Target, a copper-binding protein from Vitreimonas sp.: VPQSAEGVGVVRAIDARNNRITIAHEPIPALGWPSMVMAFQVHSADLLTGIAVGNRVNFTLVNHNGQPMVSALQAQR

Starting nanobody (VHH), numbered sequentially along the chain: QVQLVESGGGLVQAGGTLKLSCAASGSTSGIFQMAWYRQAPGKQRELVASIYIGGFINYADSVKGRFTISKDNAENTLYLRMNSLKPEDTAVYYCKAAKSTEYPELEYWGQGTQVTVSS

The two are predicted to dock like this:
Amino acid sequence: VPQSAEGVGVVRAIDARNNRITIAHEPIPALGWPSMVMAFQVHSADLLTGIAVGNRVNFTLVNHNGQPMVSALQAQR
Amino acid sequence: QVQLVESGGGLVQAGGTLKLSCAASGSTSGIFQMAWYRQAPGKQRELVASIYIGGFINYADSVKGRFTISKDNAENTLYLRMNSLKPEDTAVYYCKAAKSTEYPELEYWGQGTQVTVSS
């Protein structure tokens, strides 16, 4: 399993209270993932600053205790 | 709906090996994680091992090096190979699948298979 993988997608929901983000993402070939809608834990609440439902985002996933976790998140322009 | 059916449990002597299977059927598109949990009498259900699609794998510390989780995507079947079994591994083993089609995620559980390890 790669230490990290990059993804792109559109934000469908944000649960800032629980540091979670739901993304409709495009395939992530490095992980063998098809396109899907998936909720991810984010590393810190700071990553959600400036992110809104409907934004297209680039994000980085890392392996956190056997779960994919968003460690970087940035809205596309 | 997703149906999960576990098999492969049984009685084995300490040091022995078992291989559990969990066959997933129904609307299996969108399953992103499968896992094995276990529950011993008088204890809470605990995670044993989990696998996300793409190969994110986690093991409980108590089973690392002895148990191996794997999944056959073509067969939609989750496996747990258990080596060097100890009496403390005695429990009902449950298969879980997590499916995300919308938020929040949906979870499905099997009925469980008994594993008994005698000393």
């Amino acid at each position: 399993v790669p230490q990290s993988a990059e993804g792109v997608g559109v934000v469908r929901a944000i649960d800032a209270r629980n540091n979670r983000i739901t993304i409709a993402h495009e395939p992530i070939p490095a992980l063998g993932w098809p396109s899907m809608v998936m909720a991810f834990q984010v590393h810190s609440a700071d990553l959600l600053t400036g992110i809104a439902v409907g934004n297209r985002v680039n994000f980085t996933l890392v392996n956190h205790n056997g779960q994919p976790m968003v460690s970087a998140l940035q809205a596309q322009r | 709906q997703v149906q999960l059916v576990e098999s492969g449990g049984g009685l084995v002597q300490a040091g022995g090996t078992l291989k559990l299977s969990c066959a997933a059927s129904g609307s299996t598109s969108g399953i992103f994680q499968m896992a094995w949990y276990r529950q011993a009498p008088g204890k809470q259900r605990e995670l044993v091992a989990s696998i996300y699609i793409g190969g994110f794998i986690n093991y409980a510390d108590s089973v690392k090096g002895r148990f191996t989780i794997s999944k056959d995507n073509a067969e939609n079947t989750l496996y747990l190979r258990m080596n060097s079994l100890k009496p403390e591994d005695t429990a009902v083993y449950y298969c879980k699948a997590a499916k995300s089609t919308e938020y929040p995620e949906l979870e499905y559980w099997g009925q469980g298979t008994q594993v008994t390890v005698s000393s």

All structures and outcomes here were computed by structure prediction, and binding was never measured.

## Trial 1: F32N and I53Y

With F32N in CDR1 and I53Y in CDR2, the design ranked about level with its parent, the starting nanobody, which was retained. Binder residue 32 traded packing against target Met36 for a hydrogen bond to the Val37 backbone, while still touching Met38. Binder Tyr53 kept isoleucine's contacts with target Trp33 and Met36 and added Pro34. Gains and losses may have cancelled.

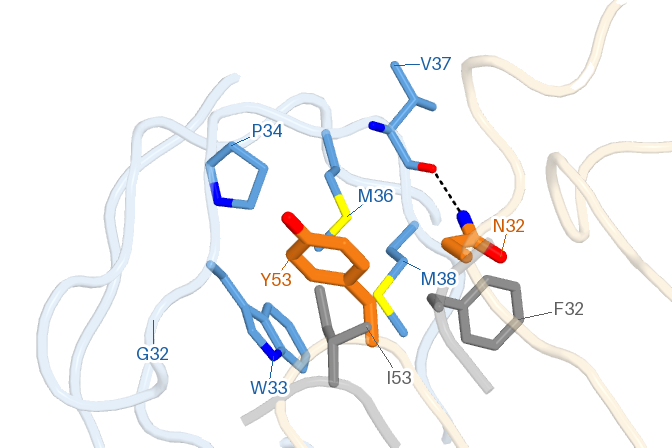
I53Y and F32N near target Trp33, Pro34 and Met36 to Met38, with old side chains gray, new ones orange and target residues blue. Each close-up shows one of several predicted models, with close polar atoms joined by dashes; a bond that most other predictions lack is treated as absent in the text.

## Trial 2: Y52K and S100K

Combining Y52K in CDR2 with S100K in CDR3 ranked lower, and both were dropped. In the parent, Tyr52 lay against target Met38, Gly66, Gln67 and Pro68, while binder Ser100 grazed target Val37 to Ala39. The variant could not be placed reliably. Charged lysines may suit this largely nonpolar surface poorly.

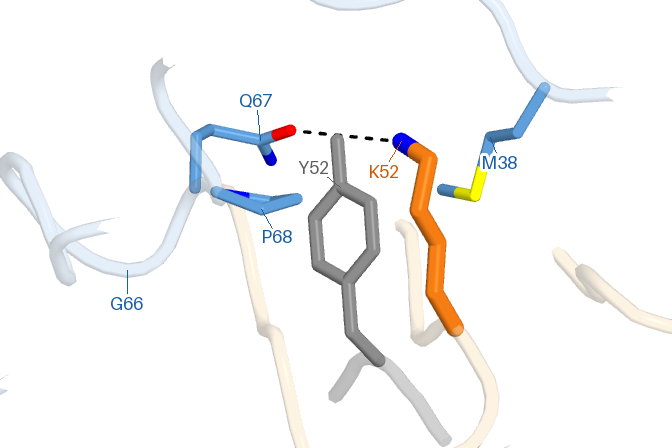
Y52K beside target Met38, Gly66, Gln67 and Pro68.

## Trial 3: N58Q

The CDR2 substitution N58Q left the rank essentially unchanged and was not adopted. Binder Asn58 had touched target Gly66, whereas the longer glutamine packed against target Gln67 and hydrogen-bonded to it. One contact apparently replaced another of similar value.

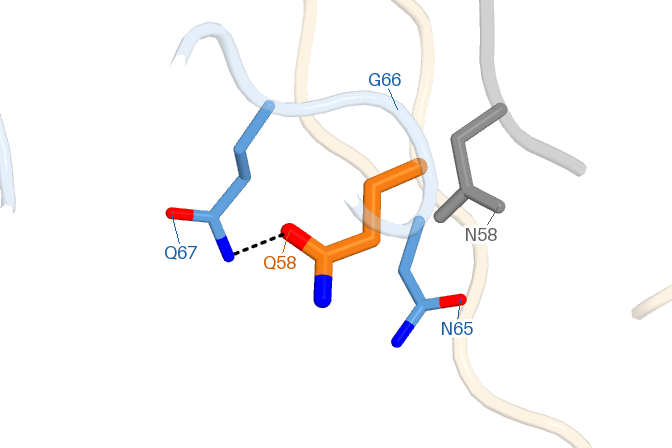
N58Q beside target Asn65, Gly66 and Gln67.

## Trial 4: Y52V and F56L

Y52V and F56L, both in CDR2, ranked lower than the parent and were discarded. Binder Phe56 had contacted target Val1, Leu31, Asn63 and Pro68, sharing the proline with binder Tyr52. No dependable binding mode emerged. Both replacements were hydrophobic, suggesting that the size or flat shape of at least one ring mattered.

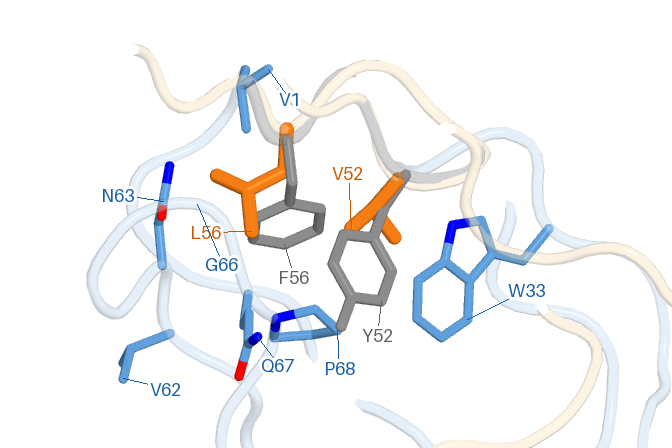
F56L and Y52V laid onto the parent's pose, near target Val1, Trp33, Asn63 and Pro68.

## Trial 5: F32Y and P104Y

F32Y in CDR1 with P104Y in CDR3 ranked far higher, and this design became the parent. Binder Tyr32 preserved the packing against target Met36 and Met38 and added a hydrogen bond to the Ala39 backbone. Tyrosine can do both, offering a ring to the methionines and a hydroxyl to the main chain.

Binder Tyr104 only brushed target Val37, where proline had made no lasting contact. Elsewhere, binder Ser100 and Glu105 gained packing against that valine, and contact with target Gln67 passed from binder Tyr52 to Asn58. Removing the proline may have let CDR3 settle differently, but the trial did not separate the two substitutions.

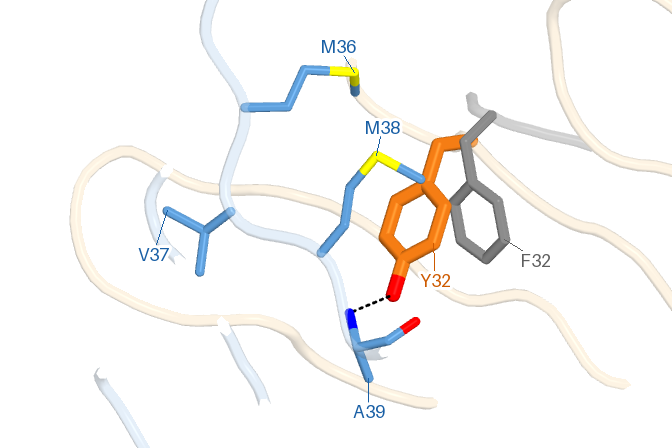
F32Y beside target Met36, Val37, Met38 and Ala39.

## Trial 6: G54M and E105V

Adding G54M in CDR2 and E105V in CDR3 gave a higher rank, and both were carried forward. Binder Met54 packed against target Trp33, which glycine had scarcely reached. Binder Glu105 had formed a salt bridge with target Arg20 and touched Val37 and Ala39; valine gave up the bridge and lay against target Val37 and Met38. Together, the nonpolar contacts seemed to outweigh the lost charge pair.

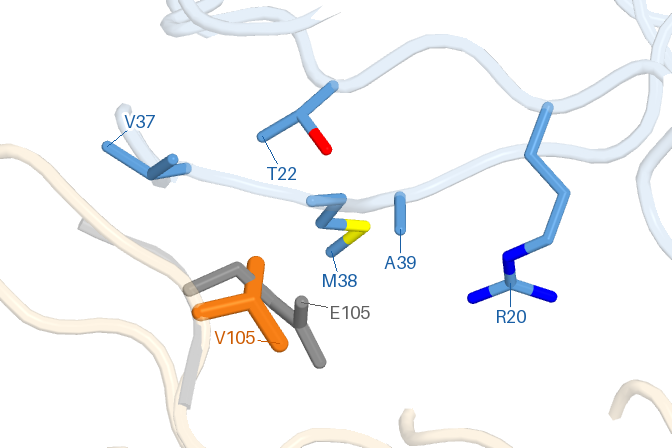
E105V near target Arg20, Thr22 and Val37 to Ala39.

## Trial 7: G55Y and I57V

The CDR2 pair G55Y and I57V ranked lower, so the parent stayed. Like glycine, binder Tyr55 hardly touched target Val1. Binder Val57 kept the main-chain hydrogen bond with target Gly66, but binder Asn58 lost its packing against target Gln67. The ring added no real contact, and either substitution may have disturbed the loop.

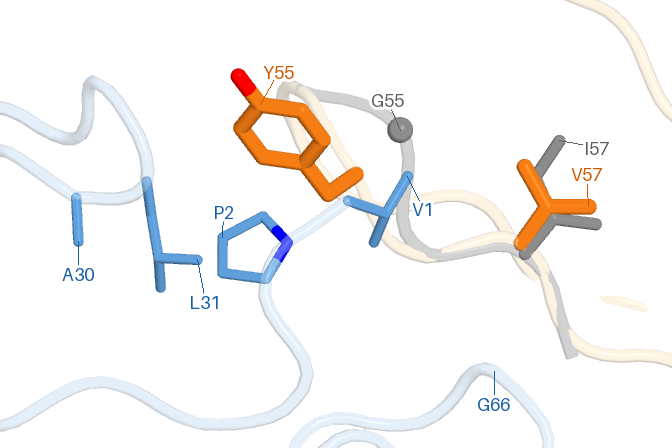
I57V and G55Y near target Val1, Leu31 and Gly66.

## Trial 8: I53V

On its own, I53V in CDR2 ranked lower and was not kept. Both residues packed against target Trp33 and hydrogen-bonded to it through their backbone. The contacts did not explain the cost of losing this one carbon.

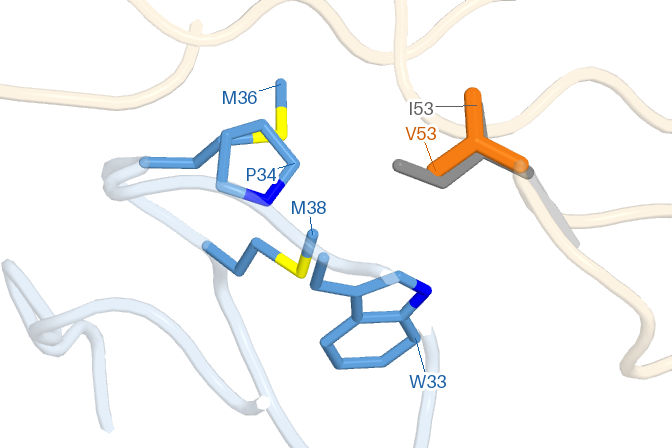
I53V near target Trp33, Pro34, Met36 and Met38.

## Trial 9: Y32N and V105E

Y32N in CDR1, paired with the CDR3 reversion V105E, ranked far lower and was rejected. The variant's position on the target was uncertain. It lacked both the ring that had covered target Met36 and Met38 and the valine that had met target Val37 and Met38. Earlier designs had tolerated each polar residue, so the drop probably reflected giving back gains made since.

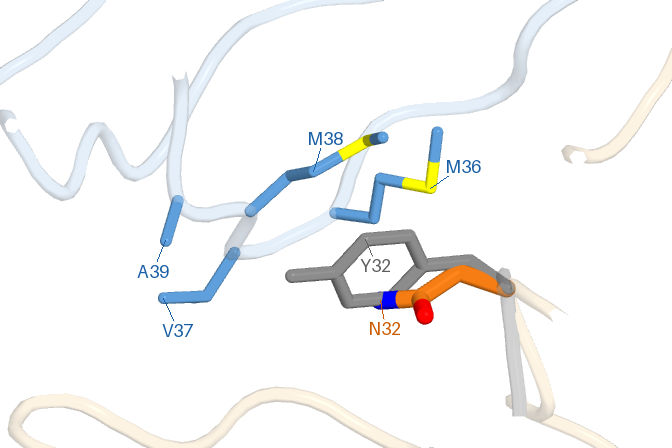
Y32N beside target Met36 to Ala39.

## Trial 10: Y52R and N58W

The rank fell far below the parent's with Y52R and N58W in CDR2, and neither was retained. Binder Arg52 kept tyrosine's contact with target Pro68, adding Trp33 and a hydrogen bond to the Ala39 backbone. Binder Trp58 still touched target Asn65 and Gln67, but lost asparagine's Gly66 contact and its hydrogen bond to the Asn65 backbone. That loss, or the cost of burying a charge, may have outweighed the additions.

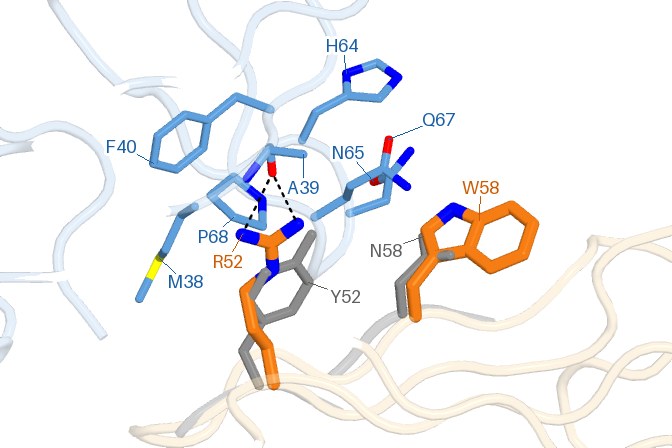
N58W and Y52R near target Met38, Ala39, Asn65, Gln67 and Pro68.

## Trial 11: I57L and E107D

I57L in CDR2 and E107D in CDR3 together ranked lower, leaving the parent in place. Binder residue 57 held its main-chain bond with target Gly66. Binder Glu107 had formed a salt bridge with target Arg20, whereas Asp107 made no persistent contact. Aspartate was plausibly too short, although the leucine may also have contributed.

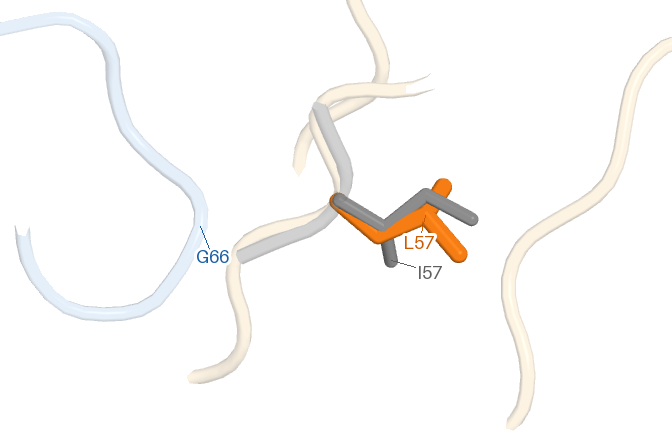
I57L beside target Gly66.

## Trial 12: I53R

A design carrying I53R in CDR2 ranked lower and was set aside. The backbone hydrogen bond to target Trp33 survived, but packing moved from that tryptophan to target Met36. A flexible, charged side chain probably matched this hydrophobic spot less well than isoleucine.

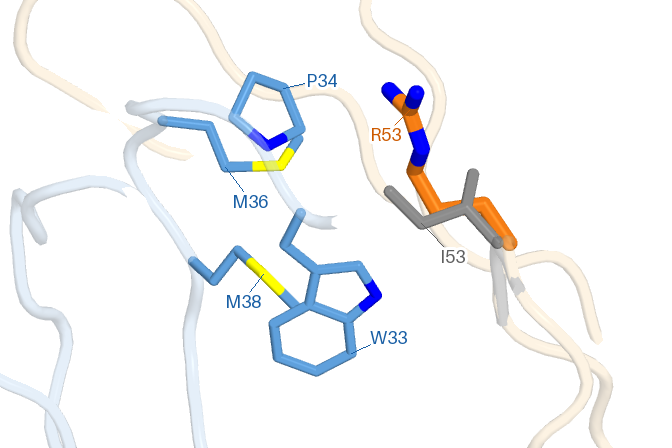
I53R near target Trp33, Pro34, Met36 and Met38.

## Trial 13: T101G

T101G in CDR3 ranked higher and gave the new parent. Binder residue 101 only skimmed target Val37 before and after, but binder Glu102 and Tyr103 each gained a backbone hydrogen bond to target Arg12. Glycine permits backbone angles that threonine disfavors, which may have let the loop turn toward the arginine.

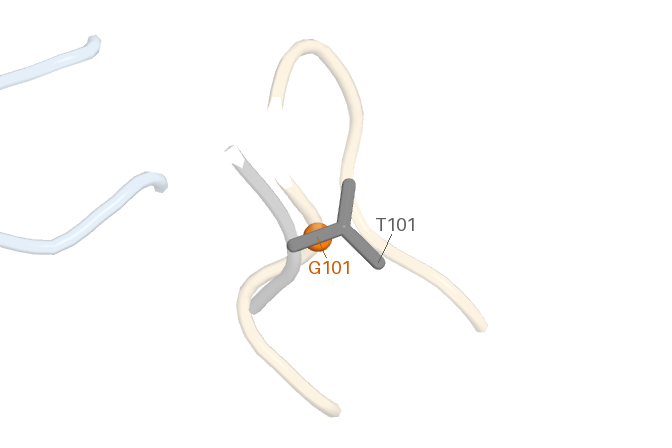
T101G, with no target residue close enough to be drawn.

## Trial 14: S100G

At the adjacent CDR3 position, S100G ranked lower and was dropped. Binder Ser100 had packed against target Met36 and Val37 and hydrogen-bonded to the Val37 backbone; glycine made only glancing contact with either. A new contact between binder Met54 and target Leu31 apparently did not make up for this.

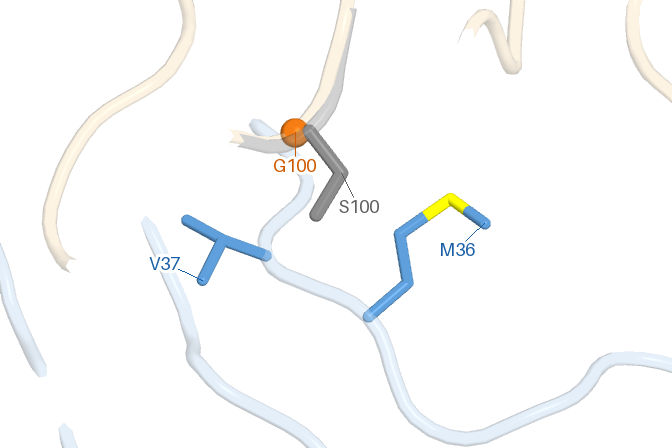
S100G beside target Met36 and Val37.

## Trial 15: F56L and G101V

With F56L in CDR2 and G101V in CDR3, the design ranked far lower and was discarded. Binder Phe56 had spanned target Val1, Leu31, Trp33, Asn63 and Gly66 to Pro68, but leucine reached only Gly66 in a shifted pose. Binder Val101 gained a backbone hydrogen bond to target Arg20. Meanwhile, binder Ile57 and Asn58 lost their hydrogen bonds, and Ser100 its packing against target Val37. Either substitution could have prompted the shift.

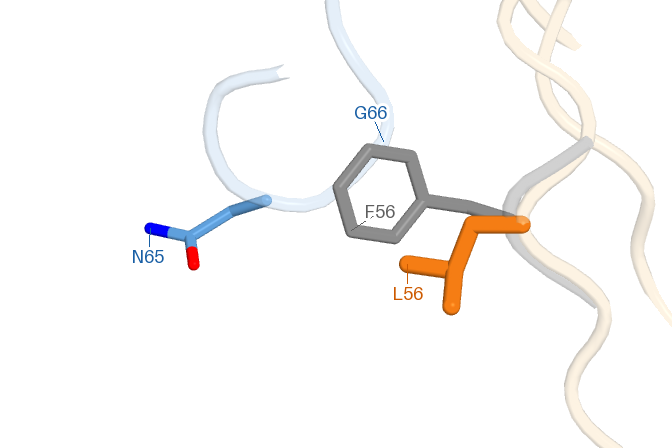
F56L near target Asn65 and Gly66, with the parent laid onto the new pose.

## Trial 16: Y32F and G101Q

Y32F in CDR1 plus G101Q in CDR3 ranked far lower, and the parent was kept. The prediction did not settle on a trustworthy complex. Phenylalanine lacked the hydroxyl that presumably linked binder Tyr32 to the backbone of target Ala39, while glutamine may have restricted CDR3 where glycine had just grazed target Val37. Their separate effects were unresolved.

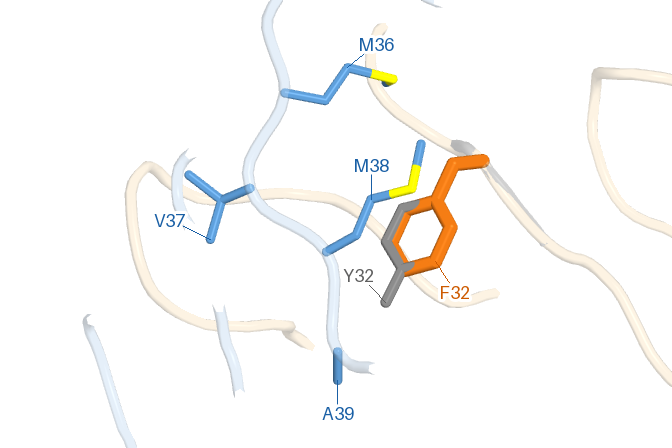
Y32F laid onto the parent's pose, beside target Met36 to Ala39.

## Trial 17: I57V and S100T

Pairing I57V in CDR2 with S100T in CDR3 ranked far lower, so neither was adopted. Binder Val57 kept the bond with target Gly66, and binder Thr100 reproduced serine's contacts with target Met36 and Val37. Binder Tyr52 and Ile53 even gained packing against target Met38 and Met36, respectively. These contacts left the drop unexplained.

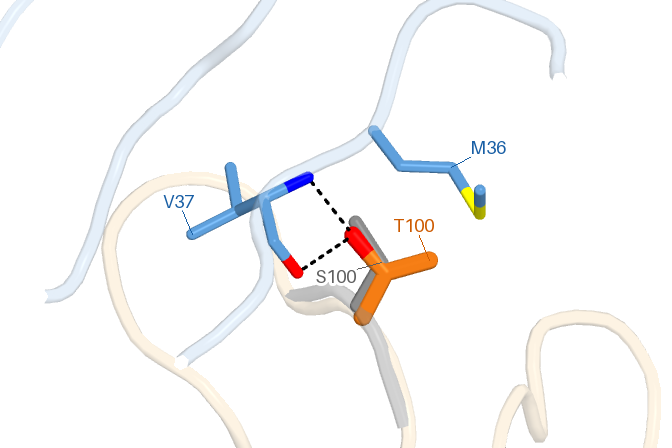
S100T beside target Met36 and Val37.

## Trial 18: S100N

The single CDR3 substitution S100N ranked far lower and was rejected. Where serine had fitted against target Met36 and Val37, the variant yielded no reliable arrangement. Asparagine can also form hydrogen bonds, but its larger amide may not have fitted so close to the target backbone.

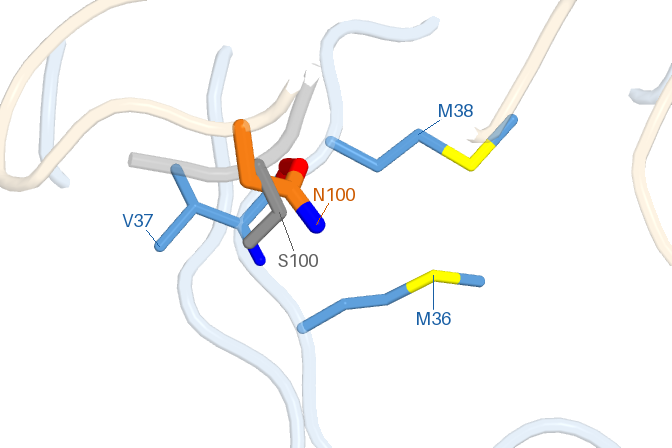
S100N beside target Met36, Val37 and Met38.

## Final design and target preferences

The best design came from trial 13. It carried F32Y, G54M, T101G, P104Y and E105V, ranked far higher than the start and had a confidently predicted interface.

Final sequence: QVQLVESGGGLVQAGGTLKLSCAASGSTSGIYQMAWYRQAPGKQRELVASIYIMGFINYADSVKGRFTISKDNAENTLYLRMNSLKPEDTAVYYCKAAKSGEYYVLEYWGQGTQVTVSS

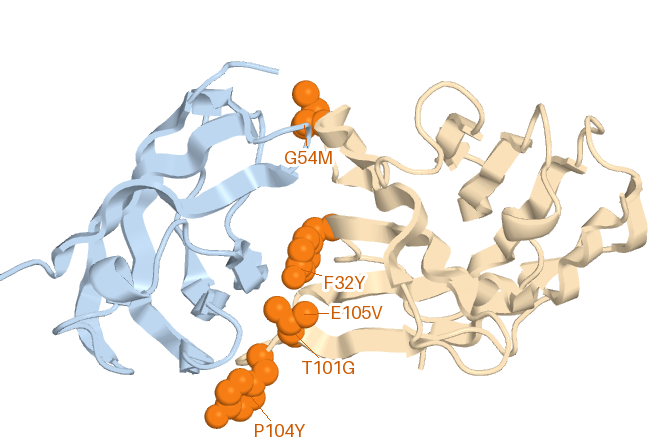
The final complex, with the target pale blue, the binder pale orange and side chains that differ from the start as orange spheres.

Along the target's Met36 to Ala39 strand, the predictions favored nonpolar packing combined with hydrogen bonds to the backbone. The binder supplied these through a hydroxyl-bearing ring at Tyr32, a small polar Ser100 and a compact hydrophobic Val105. Glycine was favored at binder position 101, probably because it let the backbone of Glu102 and Tyr103 reach target Arg12.

In CDR2, the predictions favored hydrophobic Ile53 and Met54 against target Trp33, and aromatic Tyr52 and Phe56 around target Pro68. The binder's Ile57 backbone and Asn58 added hydrogen bonds to the target's Asn65 and Gly66 loop. Preferences at binder positions 53, 100 and 101 rested on single substitutions; the others came from pairs and were less certain.

The predictions disfavored replacing binder Ser100, whether with a smaller or a larger residue, and exchanging Ile53 for valine or arginine. Designs that removed a CDR2 aromatic, put a positive charge at position 52, altered Ile57 or shortened Glu107 also ranked lower, always alongside a second substitution. Extra contacts alone did not ensure a higher rank.